The target is a cytochrome c from Kordiimonadales, one of a family of small haem proteins that carry electrons.

Target sequence: MKAEKKNSILKYTAALGAVSASLYLLSYYEAQTLPDMTLHPQNPDLVQRGQVLYSQYCAGCHGDNLEGQPGWQEKKALERRRAPPLDATGKAWRHSDKSLFIMTKFGVHALEGMGTLNSDMPAFEDTLKDEEIVAVLSYVESTWPKGDTDERENTSGPE

The binder is an 86-residue minibinder, three helices joined by loops.

Starting binder sequence: MSADEQLKEIAEIGERYQDDPEVGEELKEVFLRFKRAYRAPLLMKEVDDPEFSPEFFERFFENKEREFDELYERARRLARRAERRA

Here is the predicted structure of the unmutated complex.
Amino acid sequence: MKAEKKNSILKYTAALGAVSASLYLLSYYEAQTLPDMTLHPQNPDLVQRGQVLYSQYCAGCHGDNLEGQPGWQEKKALERRRAPPLDATGKAWRHSDKSLFIMTKFGVHALEGMGTLNSDMPAFEDTLKDEEIVAVLSYVESTWPKGDTDERENTSGPE
Amino acid sequence: MSADEQLKEIAEIGERYQDDPEVGEELKEVFLRFKRAYRAPLLMKEVDDPEFSPEFFERFFENKEREFDELYERARRLARRAERRA
Repeated sequence: MKAEKKNSILKYTAALGAVSASLYLLSYYEAQTLPDMTLHPQNPDLVQRGQVLYSQYCAGCHGDNLEGQPGWQEKKALERRRAPPLDATGKAWRHSDKSLFIMTKFGVHALEGMGTLNSDMPAFEDTLKDEEIVAVLSYVESTWPKGDTDERENTSGPE
Repeated sequence: MSADEQLKEIAEIGERYQDDPEVGEELKEVFLRFKRAYRAPLLMKEVDDPEFSPEFFERFFENKEREFDELYERARRLARRAERRA
């Protein structure tokens, strides 16, 4: 086990924060760290958890089969944008893992200026924990054809 | 003032007045709201997606800077209220 390596990272943060117990100080240093945004579409336990969360929070708009809503490509000035597909027929696979995480966490309205208007997509930062967002997106990514989801040289190599 | 400097000062203000019966809880709320919002630009800097235009990033960071300024000024007002009672 590489306990010394894990404790090495903790030691560095603890050395900076070895001051006893100000909740504000500890919380300030916690705010300097980024969440782990890495998706794991090949982890079956995570994908299964993500599928459950997808059913609970996403399928109502994006469909049980990730198919989105009819008319999602139409832009009408006074209508709410319909939920796009999250499968390979949509555009989600074009975004990086980090972009997908951020779009889910902060909602589509935080992405003003990208051509997305009048969206009902909520921010999930107060609804889902970061690891639950990762789980949902890992499930979504796991449904994409192998060349789209893996981005490994062996899946895109032959071209 | 940078958002990192604002967050640090809000944390210092919150610690100083955490037991004040009038402002302590509100200062805690301001700090937690700032901390939550503080991560958004840090996360957005990790985005390297060509679907996002430079104009989008500029607008995103401007909106967050305005939010940070508003929360910072609220913390400053609460601190001044506590000081006047001292």

Where does the binder sit? It lies across two stretches of target helix, one running from about L16 to Q32 and the other from R94 to A110, plus the loops beside them, including L34, P35, M37 and the run L111 to M114. The surface is mixed. Y24, Y28, I102, M103 and F106 offer greasy and aromatic contacts, while R94, K98 and K105 bring positive charge and E30, E125 and D126 negative charge.

How is any of this known? No one has measured binding for these designs: the structures and the outcomes are all computed. At each step, edits are tried on the incumbent, the best design so far, which at first is the starting binder.

What do L7H, R36M and E46A do together? In the binder, L7 on helix 1 packs against the target's Y28. On helix 2, R36 forms a salt bridge with the target's D126, and E46 forms one with its K98 while packing on its L34.

The trio is predicted to diminish binding severely, so the incumbent stays. The model settles on no reliable pose, so new contacts can't be read. R36M and E46A each remove a charge that faced an opposite one, which probably hurts.

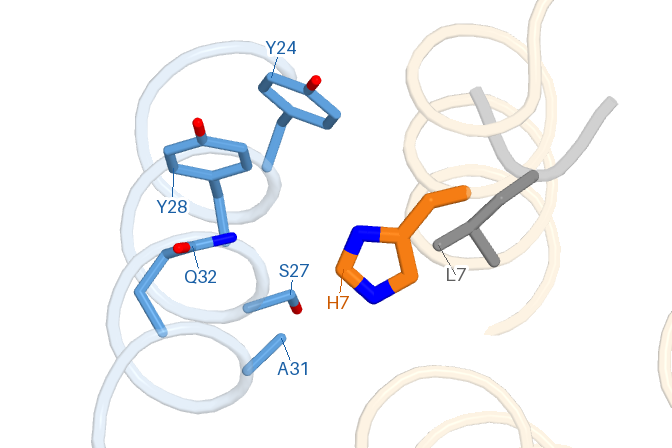
L7H with the target's Y24, S27, Y28, A31 and Q32; the old side chain is gray, the new one orange and the target blue. Each close-up shows one of several predicted models, with close polar atoms joined by dashes; the description keeps to bonds found in a majority of the models.

What if helix 2 takes L27I and R39L, and the loop after it V47R? Binder L27 only grazes the target's Y24, R39 hydrogen-bonds to the backbone of its E30, and V47 packs on its I102.

This version is predicted to bind far more weakly, and the incumbent is kept. Again the placement is too uncertain to describe. V47R may be a problem, since it sets a charge where a greasy side chain met I102.

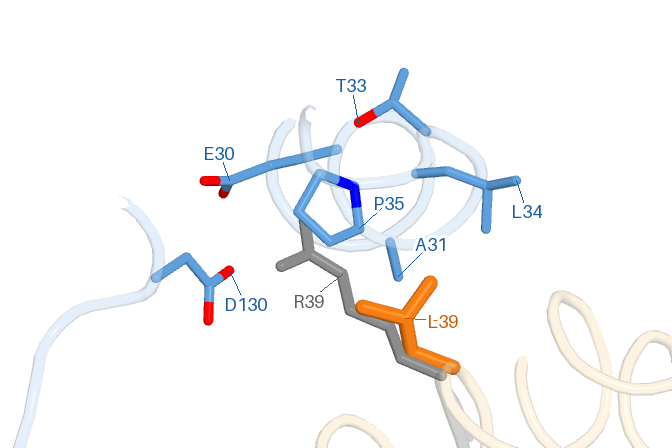
R39L, laid onto the earlier design's pose, near the target's E30, A31, T33, L34, P35 and D130.

Does the interface accept G14R with F56M? Binder G14, on helix 1, lies at the edge of the target's Y24. F56, on helix 3, packs on its A110, L111 and M114.

Predicted binding is about level, so neither edit is carried forward. M56 keeps L111 and M114 but gives up A110, while R14 just brushes L23. The pose shifts: binder D4 and L7 lose their contacts with the target's Y28 and Q32, K8 gains Y24, and R39 gains A31 but comes near the like-charged K105. Methionine is also greasy, which may be why it can stand in for phenylalanine.

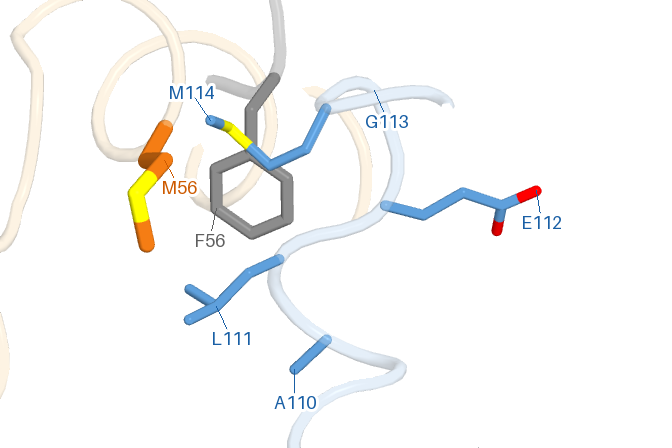
F56M beside the target's A110, L111, E112, G113 and M114.

How do F31A and F52Y fare as a pair? Binder F31, on helix 2, packs on the target's Y24 and S27. F52, in the loop before helix 3, packs on its M103 and M114.

The modelled interaction gets weaker, and the incumbent stands. No trustworthy pose comes out, so the contacts can't say which edit matters more. Alanine is much smaller than phenylalanine and may leave a gap at 31.

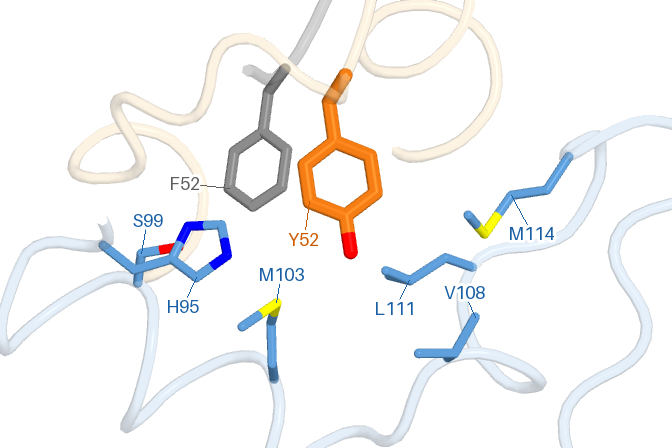
F52Y with the target's H95, S99, M103, V108, L111 and M114.

Can A11G, E15Q, D49E and F52R go in at once? On binder helix 1, A11 skims the target's Y24 and E15 packs on it. In the loop, D49 hydrogen-bonds to the target's H95 and S99, and F52 packs on M103 and M114.

The four together leave predicted binding essentially unchanged, and the incumbent remains. Q15 moves to the target's A21, E49 holds S99 and trades H95 for S96, and R52 swaps its two methionines for L111. Elsewhere, binder E51 loses H95 and F56 loses L111, while R39, V47 and F56 pick up A31, K98 and H109. D49E keeps the negative charge, which may help explain the tolerance.

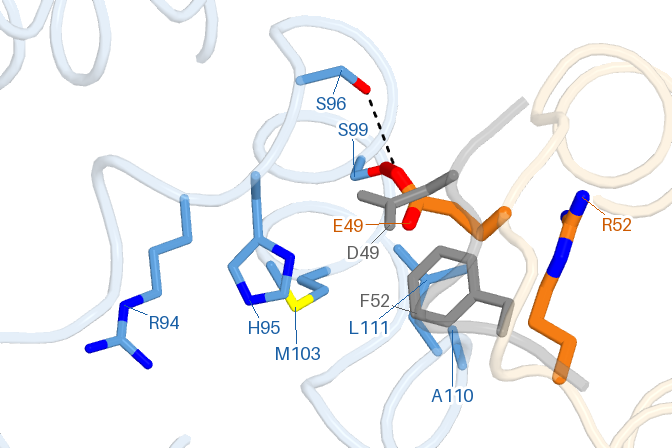
D49E and F52R near the target's R94, H95, S96, S99, M103, A110 and L111.

What follows from R36N, L42I and E51M? Binder R36 pairs with the target's D126, L42 lightly touches A31 and L34, and E51, in the loop, packs on H95.

Binding is predicted to be far weaker, so nothing is adopted. The model offers no dependable view of the new contacts. Asparagine is uncharged and can't replace arginine's salt bridge to D126, a likely part of the loss.

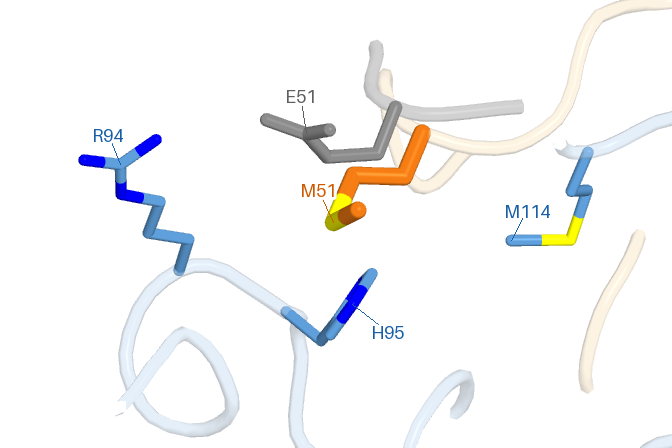
E51M, laid onto the earlier design's pose, with the target's R94, H95 and M114.

Do K35R, Y38F and L42A suit helix 2? Binder K35 packs on the target's S27 and A31 and forms a salt bridge with E30. Y38 packs on A31 and Q32 and hydrogen-bonds to Q32, and L42 sits loosely near A31 and L34.

This set is predicted to bind more weakly than the incumbent, which holds its place. With no firm pose, the cause stays open. Y38F does remove the hydroxyl that could bond to Q32, which may contribute.

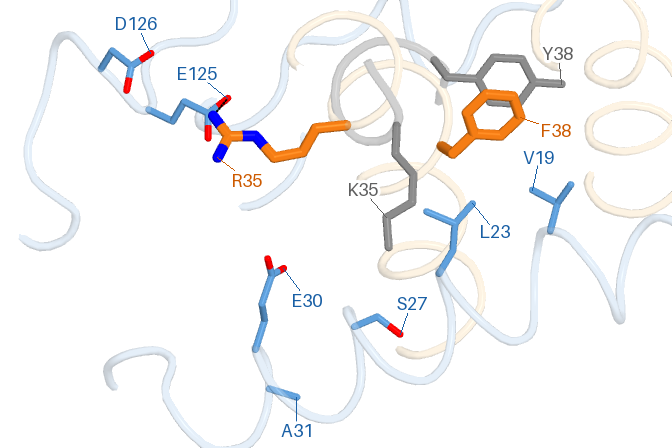
K35R and Y38F with the target's V19, L23, S27, E30, A31, E125 and D126.

What about D4S, D48P, N63Q and A79R? Binder D4, near the start of helix 1, hydrogen-bonds to the target's Y28 and Q32. The other three, one in a loop and two on helix 3, have no steady contact with the target.

The combination is predicted to diminish binding, and the incumbent carries on. The new arrangement can't be resolved. Serine is shorter than aspartate and may not reach both partners, though the other edits could matter too.

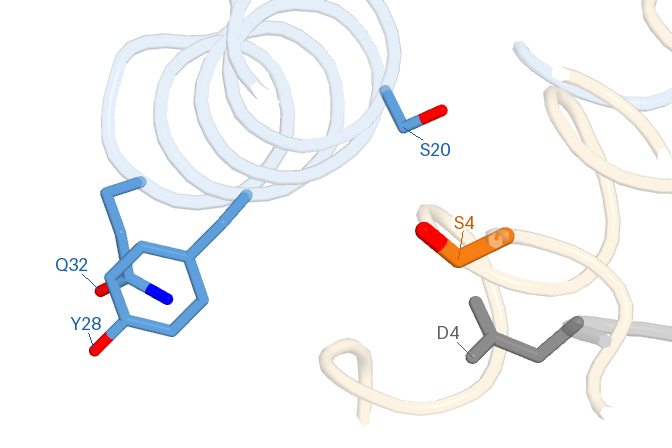
D4S near the target's S20, Y28 and Q32.

Can smaller, branched side chains serve in L7I and Y38V? Binder L7 packs on the target's Y28, and Y38 both packs on A31 and Q32 and hydrogen-bonds to Q32.

The modelled interaction gets much weaker, and the incumbent is unchanged. Once more, there is no clear pose to inspect. Valine lacks both tyrosine's ring and its hydroxyl, so it probably covers less of A31 and Q32.

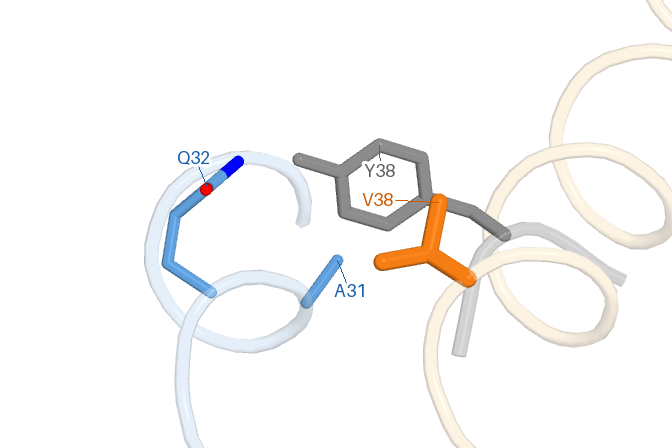
Y38V, laid onto the earlier design's pose, beside the target's A31 and Q32.

What do Q18E, E46I, E51R and F52M bring? Binder Q18, in the first loop, grazes the target's Y24. E46 packs on L34 and pairs with K98, E51 packs on H95, and F52 packs on M103 and M114.

Binding is predicted to drop sharply, and the incumbent persists. The prediction is too unsure to show where the new side chains land. E46I leaves K98 without its negative partner, one plausible cost among four edits.

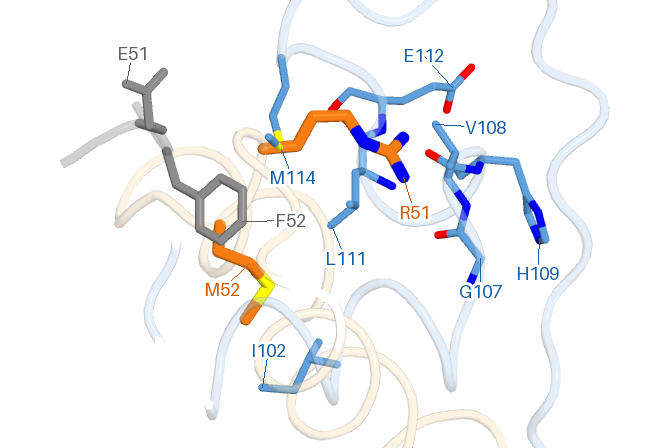
E51R and F52M, laid onto the earlier design's pose, near the target's I102, G107, V108, H109, L111, E112 and M114.

How does the middle of helix 2 take Y38N and L43F? Binder Y38 packs on the target's A31 and Q32 and hydrogen-bonds to Q32. L43 fills a greasy pocket made by L34, P35, M37, I102 and F106, with K105 alongside.

The pair is predicted to bind more weakly, so the incumbent survives. Its contacts remain unknown for want of a confident pose. Phenylalanine is bulkier and stiffer than leucine and may fit this crowded spot poorly.

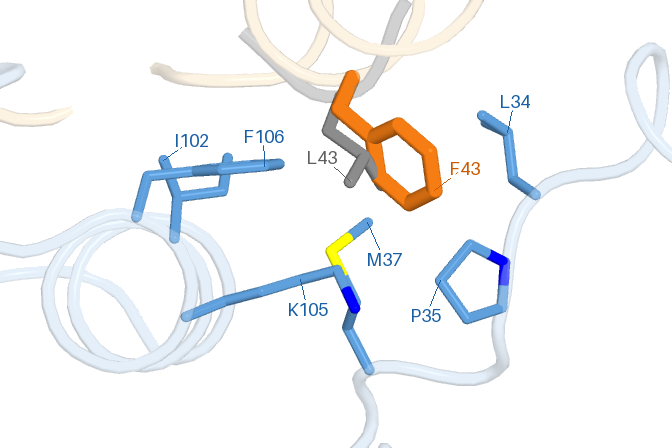
L43F, laid onto the earlier design's pose, with the target's L34, P35, M37, I102, K105 and F106.

What comes of A40L with L42R? Binder A40 packs on the target's F106, and L42 barely reaches A31 and L34.

The two are predicted to boost binding greatly, and both enter the incumbent. L40 covers A110 as well as F106, while R42 only skims L34. The pose shifts: binder R36 trades D126 for E125 and gains F106, R39 packs on A31 but loses its bond to E30, and Y38 stops packing on Q32. Leucine's extra greasy surface against F106 and A110 is a likely contributor, though L42R isn't tested apart.

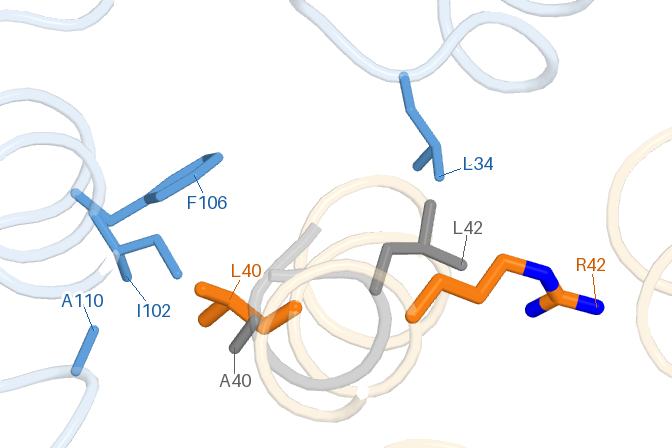
A40L and L42R, with the old binder laid onto the new pose, near the target's L34, I102, F106 and A110.

Does the new incumbent tolerate P50E and F60A? Binder P50, in the loop, touches the target's R94 only lightly, and F60, on helix 3, packs on L111.

Predicted binding falls a long way, and the edits are dropped. Neither new residue has a steady contact. With the pose shifted, binder E51 loses R94 but hydrogen-bonds to H95, F52 loses H95, and E46 gains L34. Losing the phenylalanine's greasy surface may hurt, but the contacts don't account for so large a fall.

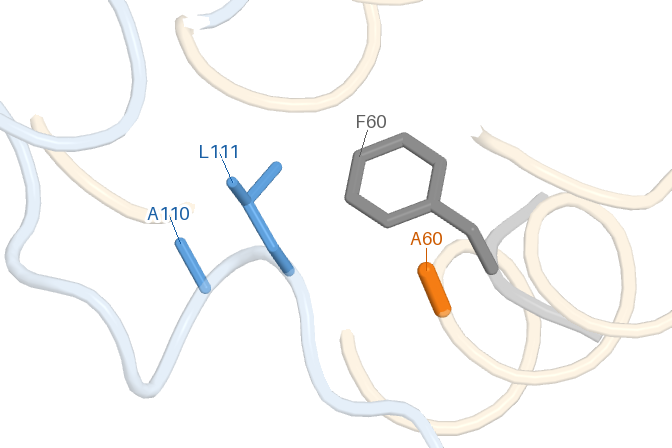
F60A beside the target's A110 and L111.

What do K28W and L40A do? Binder K28, on helix 2, comes close to the target's Y24, and L40 packs on F106 and A110.

This step is predicted to bind more weakly, and the incumbent keeps K28 and L40. W28 does gain packing on the target's L23 and Y24, and its backbone hydrogen-bonds to Y24. A40 retains F106 but loses A110. In the shifted pose, binder R36 returns to D126, R39 pairs with D130 and R42's side chain bonds to the backbone of Q32, while V47 loses K98. The smaller alanine gives up greasy contact, which may outweigh what tryptophan adds.

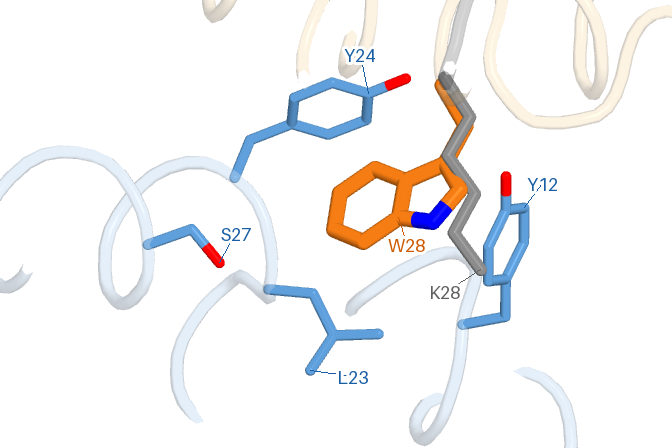
K28W, with the old binder laid onto the new pose, near the target's Y12, L23, Y24 and S27.

How do E25A, R39L, L43M and E70A act together? Binder R39 packs on the target's A31 and hydrogen-bonds to the backbone of T33, but sits near the like-charged K105. L43 packs on L34, P35, M37, I102 and F106. E25 and E70 have no steady contact.

The modelled interaction gets stronger, and all four edits join the incumbent. L39 still packs on A31, and M43 exchanges L34 for F101 while holding the rest of its pocket. Binder K35 loses its salt bridge to E30, and F60 its contact with L111. R39L takes a positive charge away from K105, a likely benefit, though no edit is tested alone.

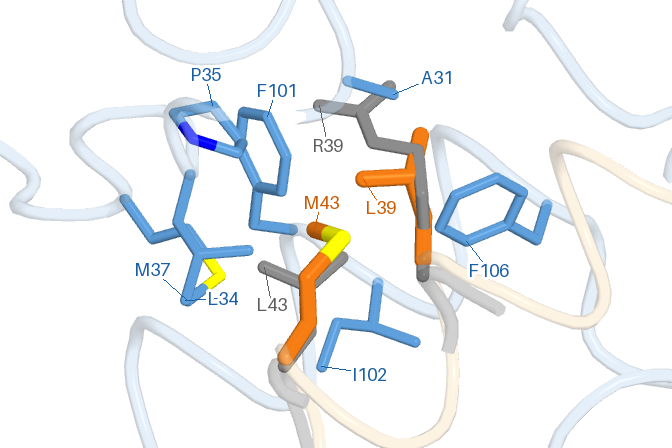
L43M and R39L with the target's A31, L34, P35, M37, F101, I102 and F106.

And S2T, P41A and D48T? Binder S2 and P41 have no steady contact with the target, and D48 just touches S96.

The trio is predicted to bind more tightly, and it is carried forward. T48 lightly meets T155 and P158 as well as S96. Elsewhere, binder R36 packs on E125, R42 bonds to the backbone of Q32, and M43 reaches K105. Alanine suits a helix better than proline, so P41A may steady helix 2, though its share can't be separated.

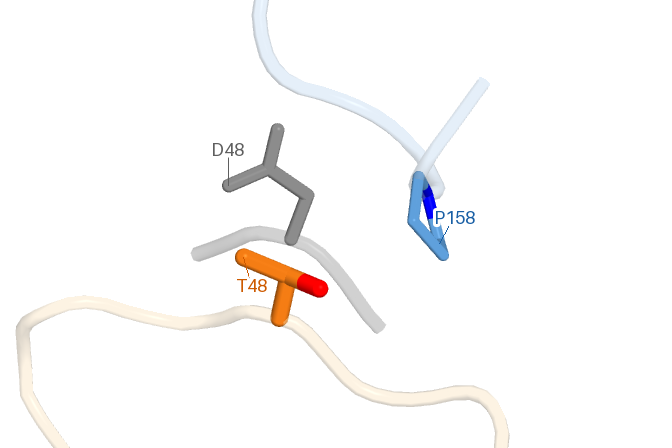
D48T near the target's P158.

Can D4N and F31N replace their parents? Binder D4 hydrogen-bonds to the target's Y28 and Q32 and packs on Y28, while F31 packs on Y24 and S27.

Predicted binding barely differs, so the incumbent keeps D4 and F31. N4 retains both hydrogen bonds but not the packing, N31 keeps Y24 and loses S27, and binder Y38 loses its bond to Q32. Asparagine is polar and close to aspartate in size, which may be why it can stand in at 4.

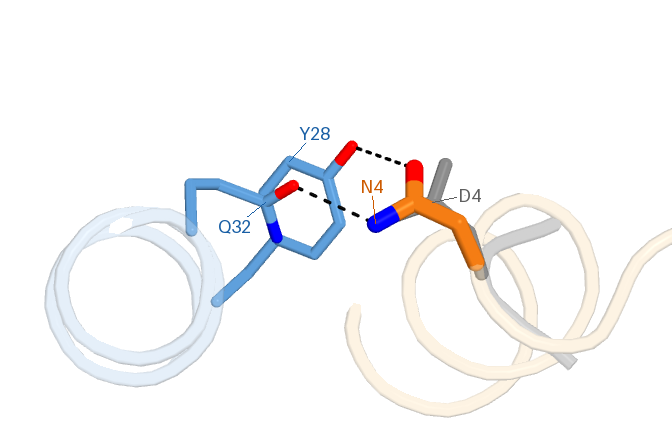
D4N with the target's Y28 and Q32.

Which design is best overall? It is the one that took up S2T, P41A and D48T on top of the earlier gains. It is predicted to bind far more tightly than the starting binder, with a confident modelled interface.

Final binder sequence: MTADEQLKEIAEIGERYQDDPEVGAELKEVFLRFKRAYLLARMMKEVTDPEFSPEFFERFFENKEREFDALYERARRLARRAERRA

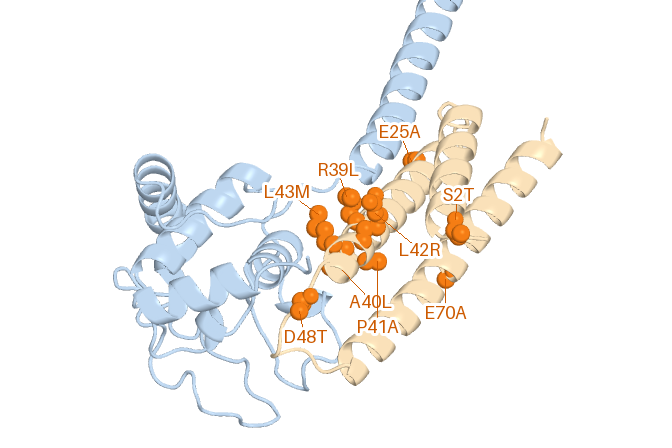
The whole final complex, target pale blue and binder pale orange, with side chains that differ from the start as orange spheres.

What does this target want from a binder? The predictions favor a greasy core on helix 2: leucine at 40 against F106 and A110, and leucine or methionine at 43 among L34, P35, M37, I102 and F106. Alanine at 40 and phenylalanine at 43 look less suitable. Tyrosine at 38 seems worth keeping, since phenylalanine, valine and asparagine all appear in weaker sets.

Charge should oppose charge. Arginine at 36 can meet D126 or E125, and glutamate at 46 meets K98; neutral replacements at both appear only in much weaker sets. An acid at 49 suits H95 and S99, and either aspartate or glutamate serves. At 4, aspartate or asparagine can bond to Y28 and Q32, while serine is doubtful.

Some places look more forgiving. Position 56 takes phenylalanine or methionine, and 31 takes asparagine at little predicted cost. Leucine at 39 appears in one much weaker set and one stronger one, so its value depends on its companions or remains unsettled. Leucine at 7 is the safer choice against Y28, as histidine and isoleucine both come with large predicted losses.

What is best avoided? Positive charge crowding K105, arginine at 47 against I102, and the loss of phenylalanine at 60 all look risky. Every step mixes several edits, so these are leanings about single positions, not proofs.